The target is the glycine cleavage system H protein.

Target sequence: MKVPADLKYSKEHEWVKVDGNRAIVGITDFAQESLGDIVFVELPSVGDTVEVDDTFGVVESVKTASDLYVPVSGEVVEVNNEVIDSPELVNQDPYGKGWMMVVEMSDPSQLDNLMSAEEYKAMVEEGN

Starting binder sequence: HPPRPAGWLSREERVAKHSAGILRAIGRAETVEEVEEIQSDLQERMENHPEERAALLKLDPDFERAIEERRQ

The predicted pose of the binder on its target:
Amino acid sequence: MKVPADLKYSKEHEWVKVDGNRAIVGITDFAQESLGDIVFVELPSVGDTVEVDDTFGVVESVKTASDLYVPVSGEVVEVNNEVIDSPELVNQDPYGKGWMMVVEMSDPSQLDNLMSAEEYKAMVEEGN
Amino acid sequence: HPPRPAGWLSREERVAKHSAGILRAIGRAETVEEVEEIQSDLQERMENHPEERAALLKLDPDFERAIEERRQ
Repeated sequence: MKVPADLKYSKEHEWVKVDGNRAIVGITDFAQESLGDIVFVELPSVGDTVEVDDTFGVVESVKTASDLYVPVSGEVVEVNNEVIDSPELVNQDPYGKGWMMVVEMSDPSQLDNLMSAEEYKAMVEEGN
Repeated sequence: HPPRPAGWLSREERVAKHSAGILRAIGRAETVEEVEEIQSDLQERMENHPEERAALLKLDPDFERAIEERRQ
């Protein structure tokens, strides 16, 4: 199970990479492995406002569908159209080409509510 | 749960995209075992989403063909 040390993590298995006032968002290696073959991704539009505790999209695998939950509030400034066209990128490269959206954060203090890589790994291992 | 934003796909559109995605996954599978794993995952989906069963069963010929092709 790959959990990069430089990212922050939500309890709903989204990862966040901070780049200045922007947050790059995707789902973890654990999440993509748990879902199986991903066949469909629905993402917001550039310009949408997203808020913590709301959904921002859907990921569907062959066996199940899962809502995507906003890890930090803000404005969507980028959406990864490659993942919409080729959802298997989420399986193949969840922390790279499988990124989903970029959010211009309205409240960067919300990052303090996210887990470190060690905390996230402990949570996932405890659930086994 | 908050309502989904305007412009998101209808249930029918989501089912159609899901089915198309399954066909792409079948196409990427290299072995009979990989096709059968997809089939098993789809069976789990139908058990949990019985309303989708009729649409998903239309994929049976695609699974049969994919397995036959990889046995050769």

Every structure and every verdict on binding here comes from computation rather than experiment.

The first candidate carries the binder mutation Ile38Met, and it is predicted to bind much worse than the starting design. Ile38, in helix 2, packs against Val62 in a target loop. With methionine, no reliable pose emerges. Both side chains are hydrophobic, so shape may be the issue: branched isoleucine is compact, whereas methionine is longer and more flexible.

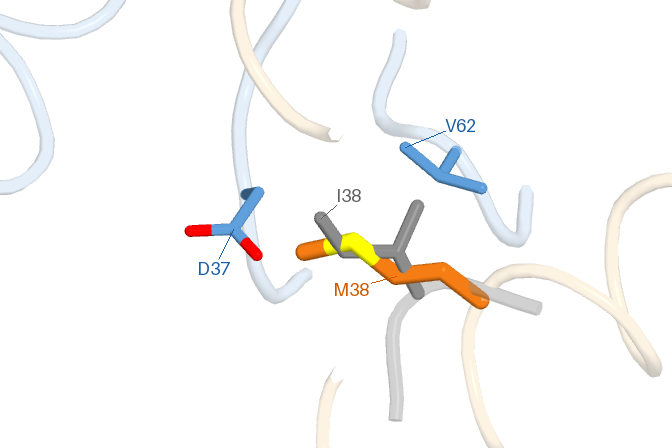
Ile38Met beside target Asp37 and Val62, with the old side chain gray, the new one orange and target residues blue. In every panel, a dashed line is a polar contact in that particular model; the description keeps to bonds found in a majority of the models.

Should the binder carry Pro2Tyr/Lys17Tyr, its predicted affinity falls. Pro2, in the N-terminal loop, only grazes target Asp54, while Lys17 in helix 1 rests against target Phe40. Tyrosine might seem a natural partner for that ring, but the complex cannot be modelled with confidence, and neither mutation can be singled out.

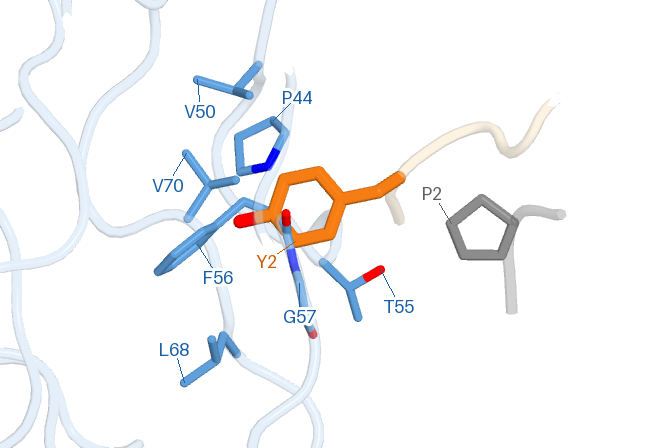
Pro2Tyr laid onto the earlier design's pose, near target Thr55, Phe56 and Gly57.

Once Asp41Thr/Arg45Lys is introduced, the modelled interaction weakens sharply. Both positions lie in helix 2. Asp41 packs against the target's Val62 and Lys63, despite the like charge of target Asp37 nearby, and Arg45 forms a salt bridge with target Glu60 while leaning on Lys63. Removing a repulsion and keeping a positive charge sounds harmless, yet no dependable pose results.

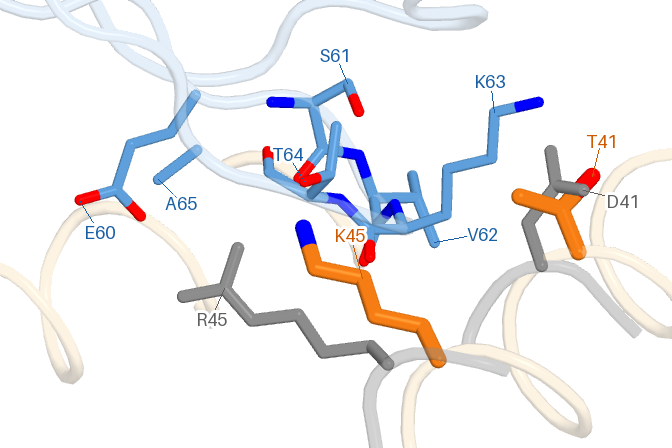
Asp41Thr/Arg45Lys laid onto the earlier design's pose, beside target Glu60 through Ala65.

With Arg14Phe/Ile22Phe, both in helix 1, the binder is expected to bind far worse. Arg14 lies against target Phe40 and bridges to the target's Glu42 and Glu60, while Ile22 touches target Val62. The variant's placement is uncertain, but phenylalanine cannot form salt bridges, and a ring at position 22 may crowd the valine.

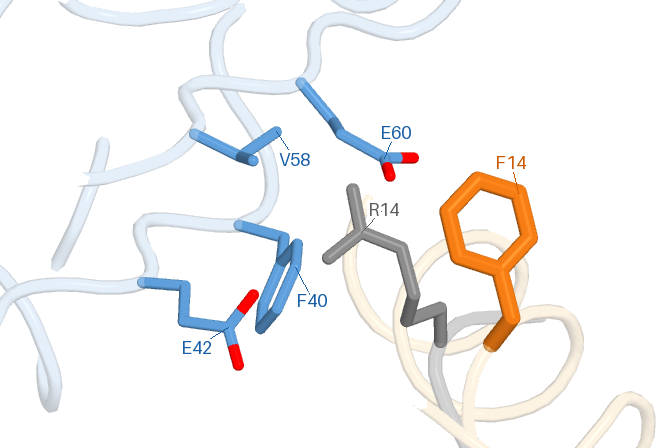
Arg14Phe laid onto the earlier design's pose, near target Phe40, Glu42 and Glu60.

Should the binder carry Arg14Phe/Lys17Tyr, its computed affinity drops. Both original residues pack against target Phe40, and the aromatic replacements yield no trustworthy pose. Two positive charges disappear beside the target's Glu42 and Glu60, suggesting that this patch's acidity matters as well as its exposed ring.

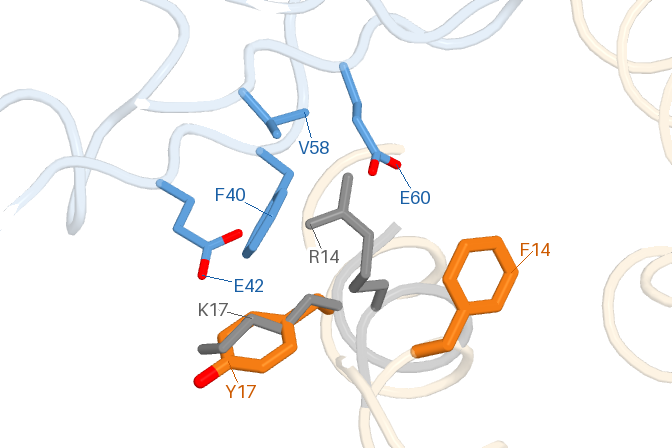
Arg14Phe/Lys17Tyr with target Phe40, Glu42, Val58 and Glu60.

Once Arg4Ser/Asp41Asn is introduced, the predicted interaction weakens. Serine cannot reproduce the salt bridge from Arg4, in the N-terminal loop, to target Asp67. Asparagine keeps roughly the shape of Asp41 against the target's Val62 and Lys63 but drops its charge. Without a convincing pose, the cost cannot be assigned to either.

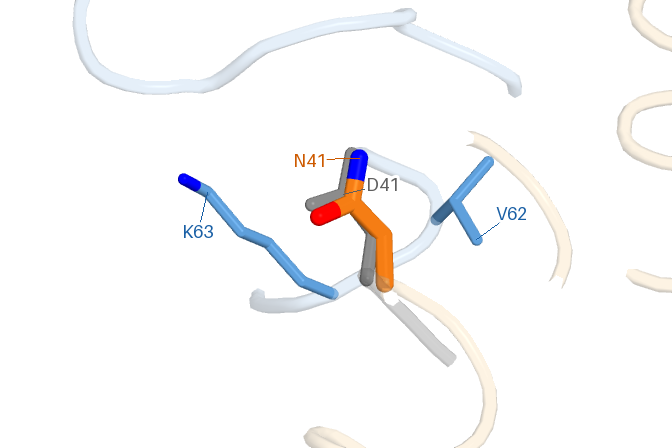
Asp41Asn next to target Val62 and Lys63.

Here is how Trp8Phe/Glu37Arg fares: it is predicted to bind much better. In the N-terminal loop, Phe8 keeps tryptophan's contacts with the target's Glu42 and Gly57 but loses Phe56. In helix 2, the binder's Glu37 has no steady partner, whereas Arg37 forms a salt bridge with the target's Asp37. Binder Glu44 slips off target Lys63. The charge reversal is the likelier source of the gain, though it is not tested alone. Both mutations carry forward into the best design so far.

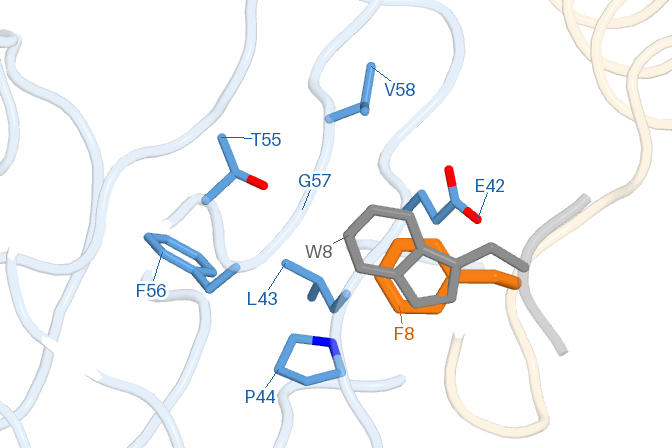
Trp8Phe among target Glu42, Phe56, Gly57 and their neighbors.

Should this design also carry His18Tyr, its predicted affinity plunges. From helix 1, His18 hydrogen-bonds to the target backbone at Ser61 and Val62. Tyrosine keeps the Val62 bond and packs against the target's Val39 and Val62, but the Ser61 bond goes, and binder Ile22 loses touch with Val62. The larger ring apparently disrupts a close polar fit.

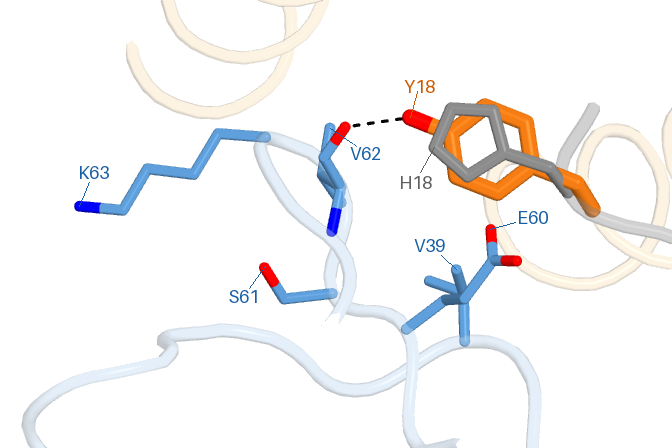
His18Tyr with target Val39, Ser61 and Val62.

Once Phe8Leu/Arg45Thr is introduced, the computed interaction weakens. Leu8 still touches target Glu42 but no longer Gly57. Thr45 trades arginine's contacts with the target's Glu60 and Lys63 for a hydrogen bond to the Val62 backbone. Binder Ile22 gains target Val39, but Arg14 loses its bridge to target Glu42, His18 its bond to Val62, and Ile38 its packing there. The smaller side chains seem to loosen the wider interface.

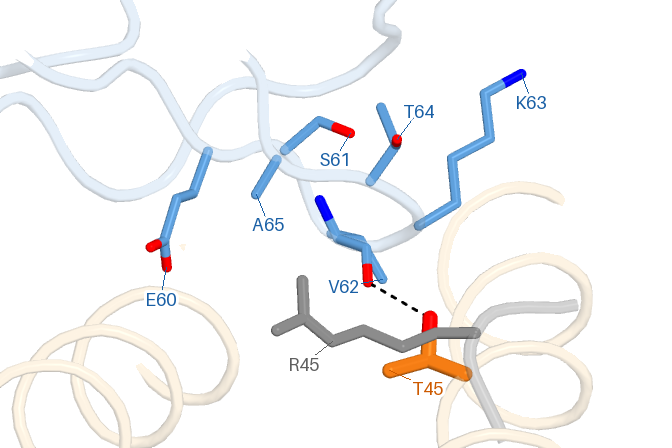
Arg45Thr beside target Glu60 through Ala65.

The Arg28Lys candidate is predicted to bind worse than the best design so far. In helix 1, either residue packs against Glu88 on a target helix and forms a salt bridge with it, so the contacts do not explain the difference. Arginine's broader charged group may simply offer better geometry.

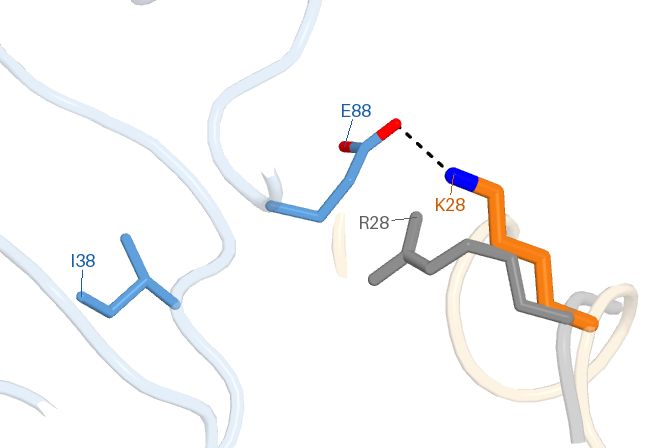
Arg28Lys with target Ile38 and Glu88.

Should the binder carry Arg45Trp, its predicted affinity rises. The salt bridge to target Glu60 goes, but tryptophan lies across the target's Glu60, Lys63, Thr64 and Ala65. Binder Ala25 now meets target Asp37, and Glu44 regains Lys63. Meanwhile, binder Leu9 and Arg14 lose their polar links to target Glu42, and Leu42 leaves Val62. Broad coverage of the target loop appears to outweigh these losses, and Trp45 is kept.

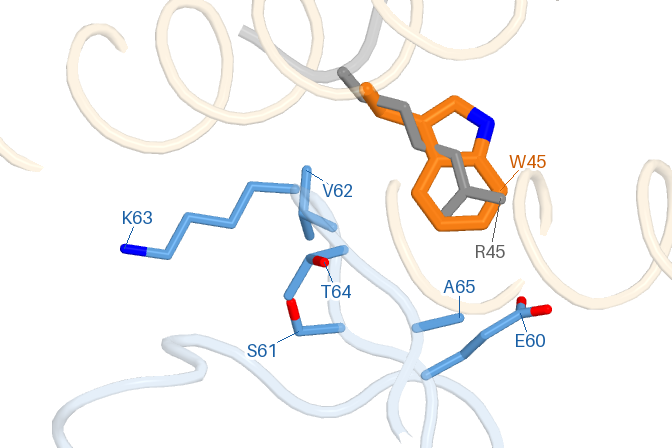
Arg45Trp against target Glu60, Lys63, Thr64 and Ala65.

Once Lys17Arg/Leu57Glu is introduced, the modelled interaction strengthens. Arg17 still packs against target Phe40 and adds a salt bridge to target Glu60, which binder Arg14 relinquishes. Binder His18 leaves target Val39 to pack against and hydrogen-bond with Glu60, while Leu9 loses Phe40. Position 57, in helix 3, has no steady target contact either way, so Arg17 is the more plausible contributor, though not an isolated one. Both mutations join the best design so far.

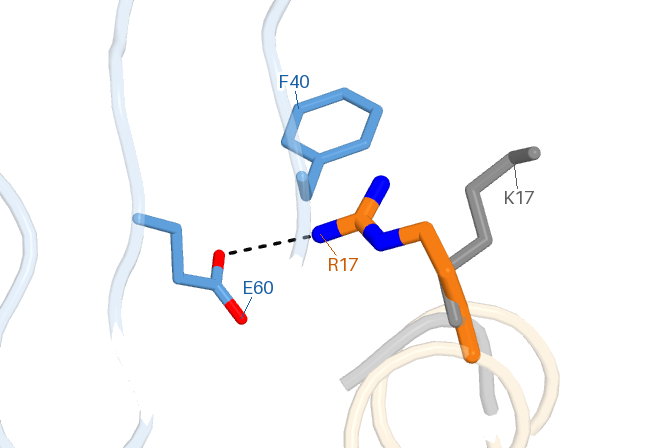
Lys17Arg with target Phe40 and Glu60.

For Arg14Ile/Arg24Tyr, the prediction is much poorer binding. By now these helix 1 arginines only brush the target, Arg14 at Glu60 and Arg24 at Val39, yet replacing them leaves no reliable pose. Such light contacts do not account for the drop, although losing positive charge near an acidic target could contribute.

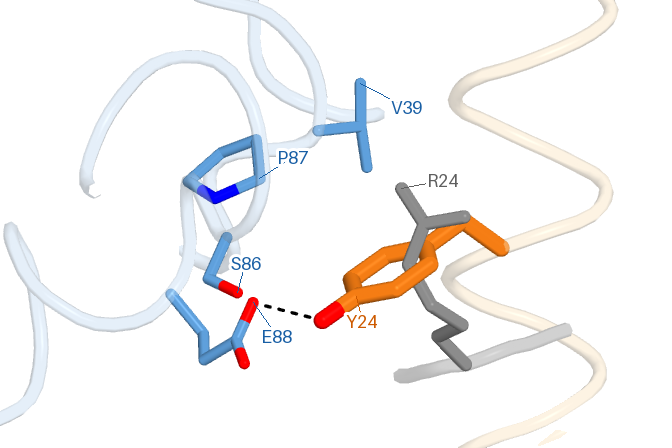
Arg24Tyr near target Val39, Pro87 and Glu88.

Should the binder carry Arg14Lys/Trp45Tyr, its expected affinity falls steeply. Lys14 engages the target's Phe40 and Glu42, where arginine only skims Glu60. Tyr45, however, keeps just Lys63 and Thr64 of the target, giving up tryptophan's contacts with Glu60, Val62 and Ala65. Binder Arg17 and His18 also let go of Glu60. Either mutation could be responsible for unravelling that network.

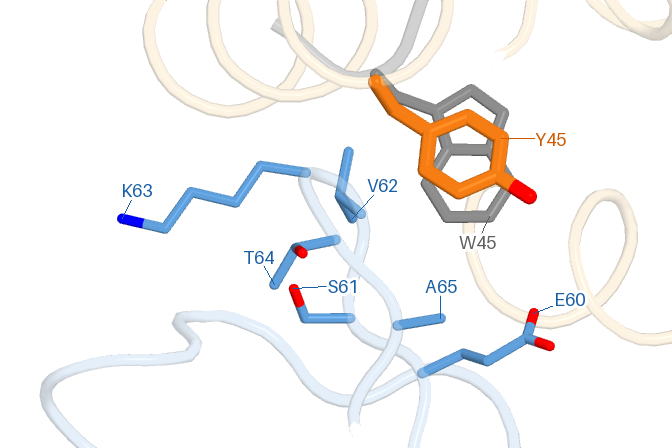
Trp45Tyr beside target Glu60 through Ala65.

Once Arg17Ser/Glu44Gln is introduced, the predicted interaction weakens greatly. In helix 2, Gln44 packs against target Lys63 as glutamate does, though without the complementary charge. Ser17 hardly reaches target Phe40 and cannot bridge to Glu60, and binder His18 loses its hydrogen bond to that glutamate too. The contacts point mainly to position 17, where length and charge both seem useful.

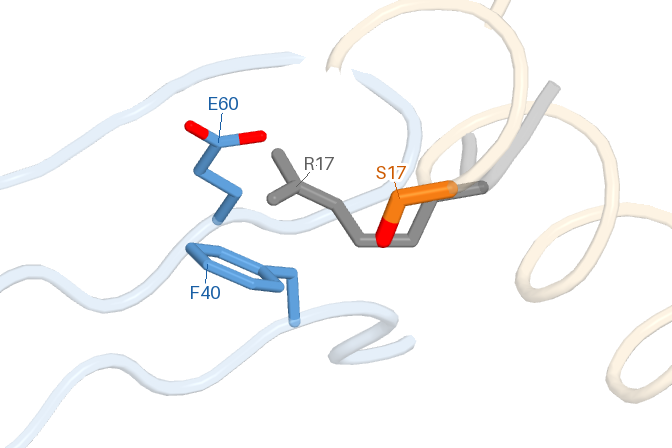
Arg17Ser with target Phe40 and Glu60.

The Pro2Ala/Glu44Asn candidate is computed to bind far worse. Position 2 has no lasting target contact before or after. The shorter Asn44 hydrogen-bonds to the backbone of target Lys63 instead of packing against the residue, and the pose shifts. Binder Arg14 takes over the Glu60 bridge from Arg17, His18 swaps its packing from target Glu60 to Val39, and Trp45 loses Val62. The new bond may come at the price of a poorer overall fit.

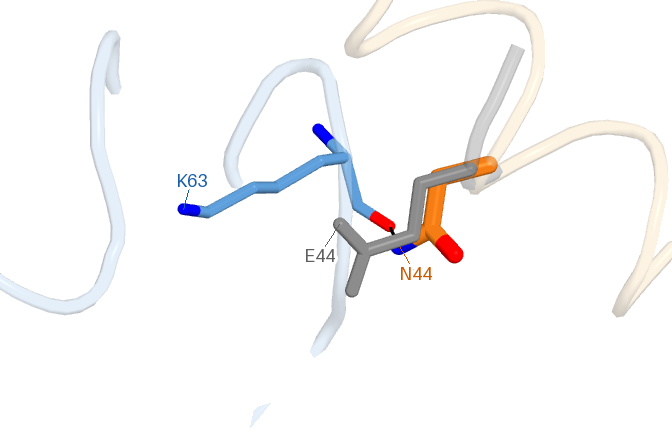
Glu44Asn next to target Lys63.

Should the binder carry Arg4Val/Ala25Lys, its predicted affinity drops heavily. Arg4 no longer has a steady partner, while Ala25 in helix 1 sits against target Asp37. Lysine there might promise a salt bridge, but no credible pose is found. There may be too little room for a long side chain, though Val4 cannot be ruled out.

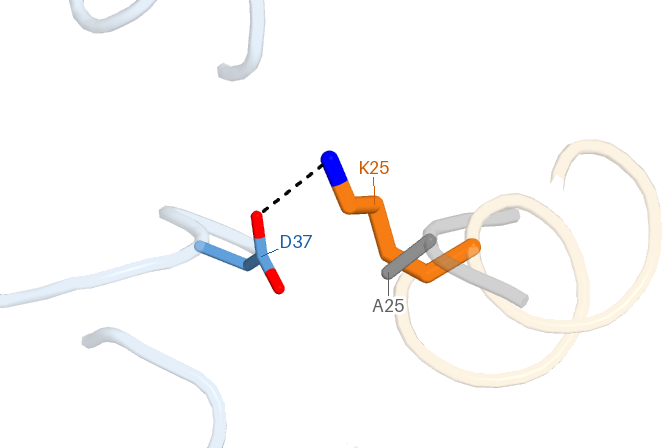
Ala25Lys beside target Asp37.

Once Arg28Tyr/Arg37Tyr is introduced, the modelled interaction becomes much weaker. Tyr28 packs against target Glu88 and hydrogen-bonds to it, but Tyr37 finds no stable contact. The salt bridges to the target's Glu88 and Asp37 are both gone, and a new bond from binder Arg24 to the target's Val39 backbone apparently cannot compensate.

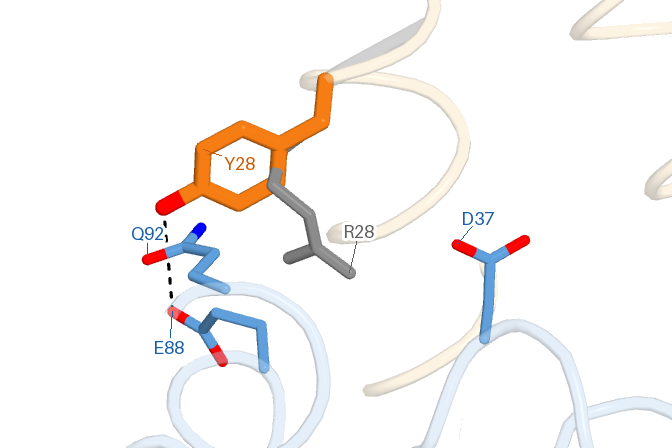
Arg28Tyr with target Asp37, Glu88 and Gln92.

With Arg24Trp/Arg37Glu, the binder is predicted to bind much worse. Bulky tryptophan replaces an arginine that just grazes target Val39, and position 37 reverts to an acid, forfeiting its bridge to target Asp37. The pose is too uncertain to interpret, but the result is consistent with a preference for positive charge at position 37.

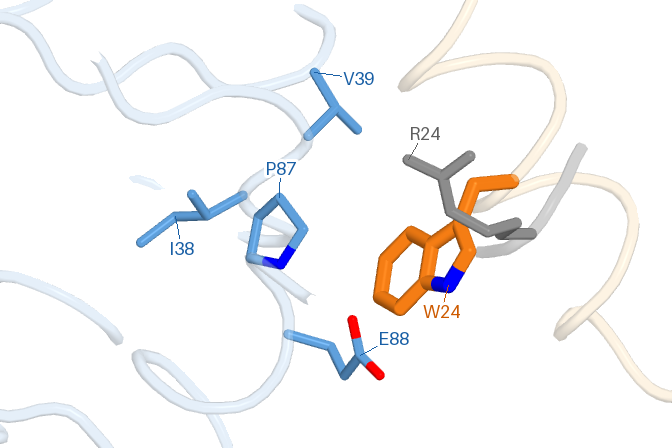
Arg24Trp near target Ile38, Val39, Pro87 and Glu88.

The best design overall carries Trp8Phe/Lys17Arg/Glu37Arg/Arg45Trp/Leu57Glu. It is predicted to bind far better than the starting design, and its interface is modelled with confidence.

Final binder sequence: HPPRPAGFLSREERVARHSAGILRAIGRAETVEEVERIQSDLQEWMENHPEERAALEKLDPDFERAIEERRQ

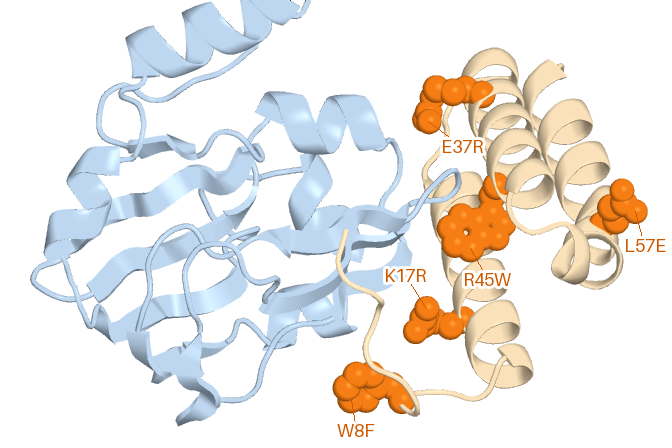
The final complex, with the target pale blue, the binder pale orange and side chains that differ from the start as orange spheres.

Against this target, the predictions favor a binder whose first two helices grip the stretch from Glu60 to Ala65, with arginines meeting the surrounding acids. Binder Arg17 pairs with target Glu60 while resting on Phe40, Arg28 pairs with Glu88, and Arg37 with Asp37. Around target Val62, the favored binder residues are the compact hydrophobes Ile22 and Ile38, along with His18, which bonds to both the Val62 backbone and Glu60. Position 45 does best with tryptophan's broad ring spread over the target loop. Binder Asp41 and Glu44 remain beside target Lys63, and Ala25 stays small against target Asp37, although the evidence for these comes only from paired mutations.

The predictions argue against tyrosine at binder position 18, methionine at 38 and even lysine at 28. More tentatively, they discourage removing positive charge from helix 1 or position 37, shortening the side chains at 17 and 44, and crowding positions 22 and 25.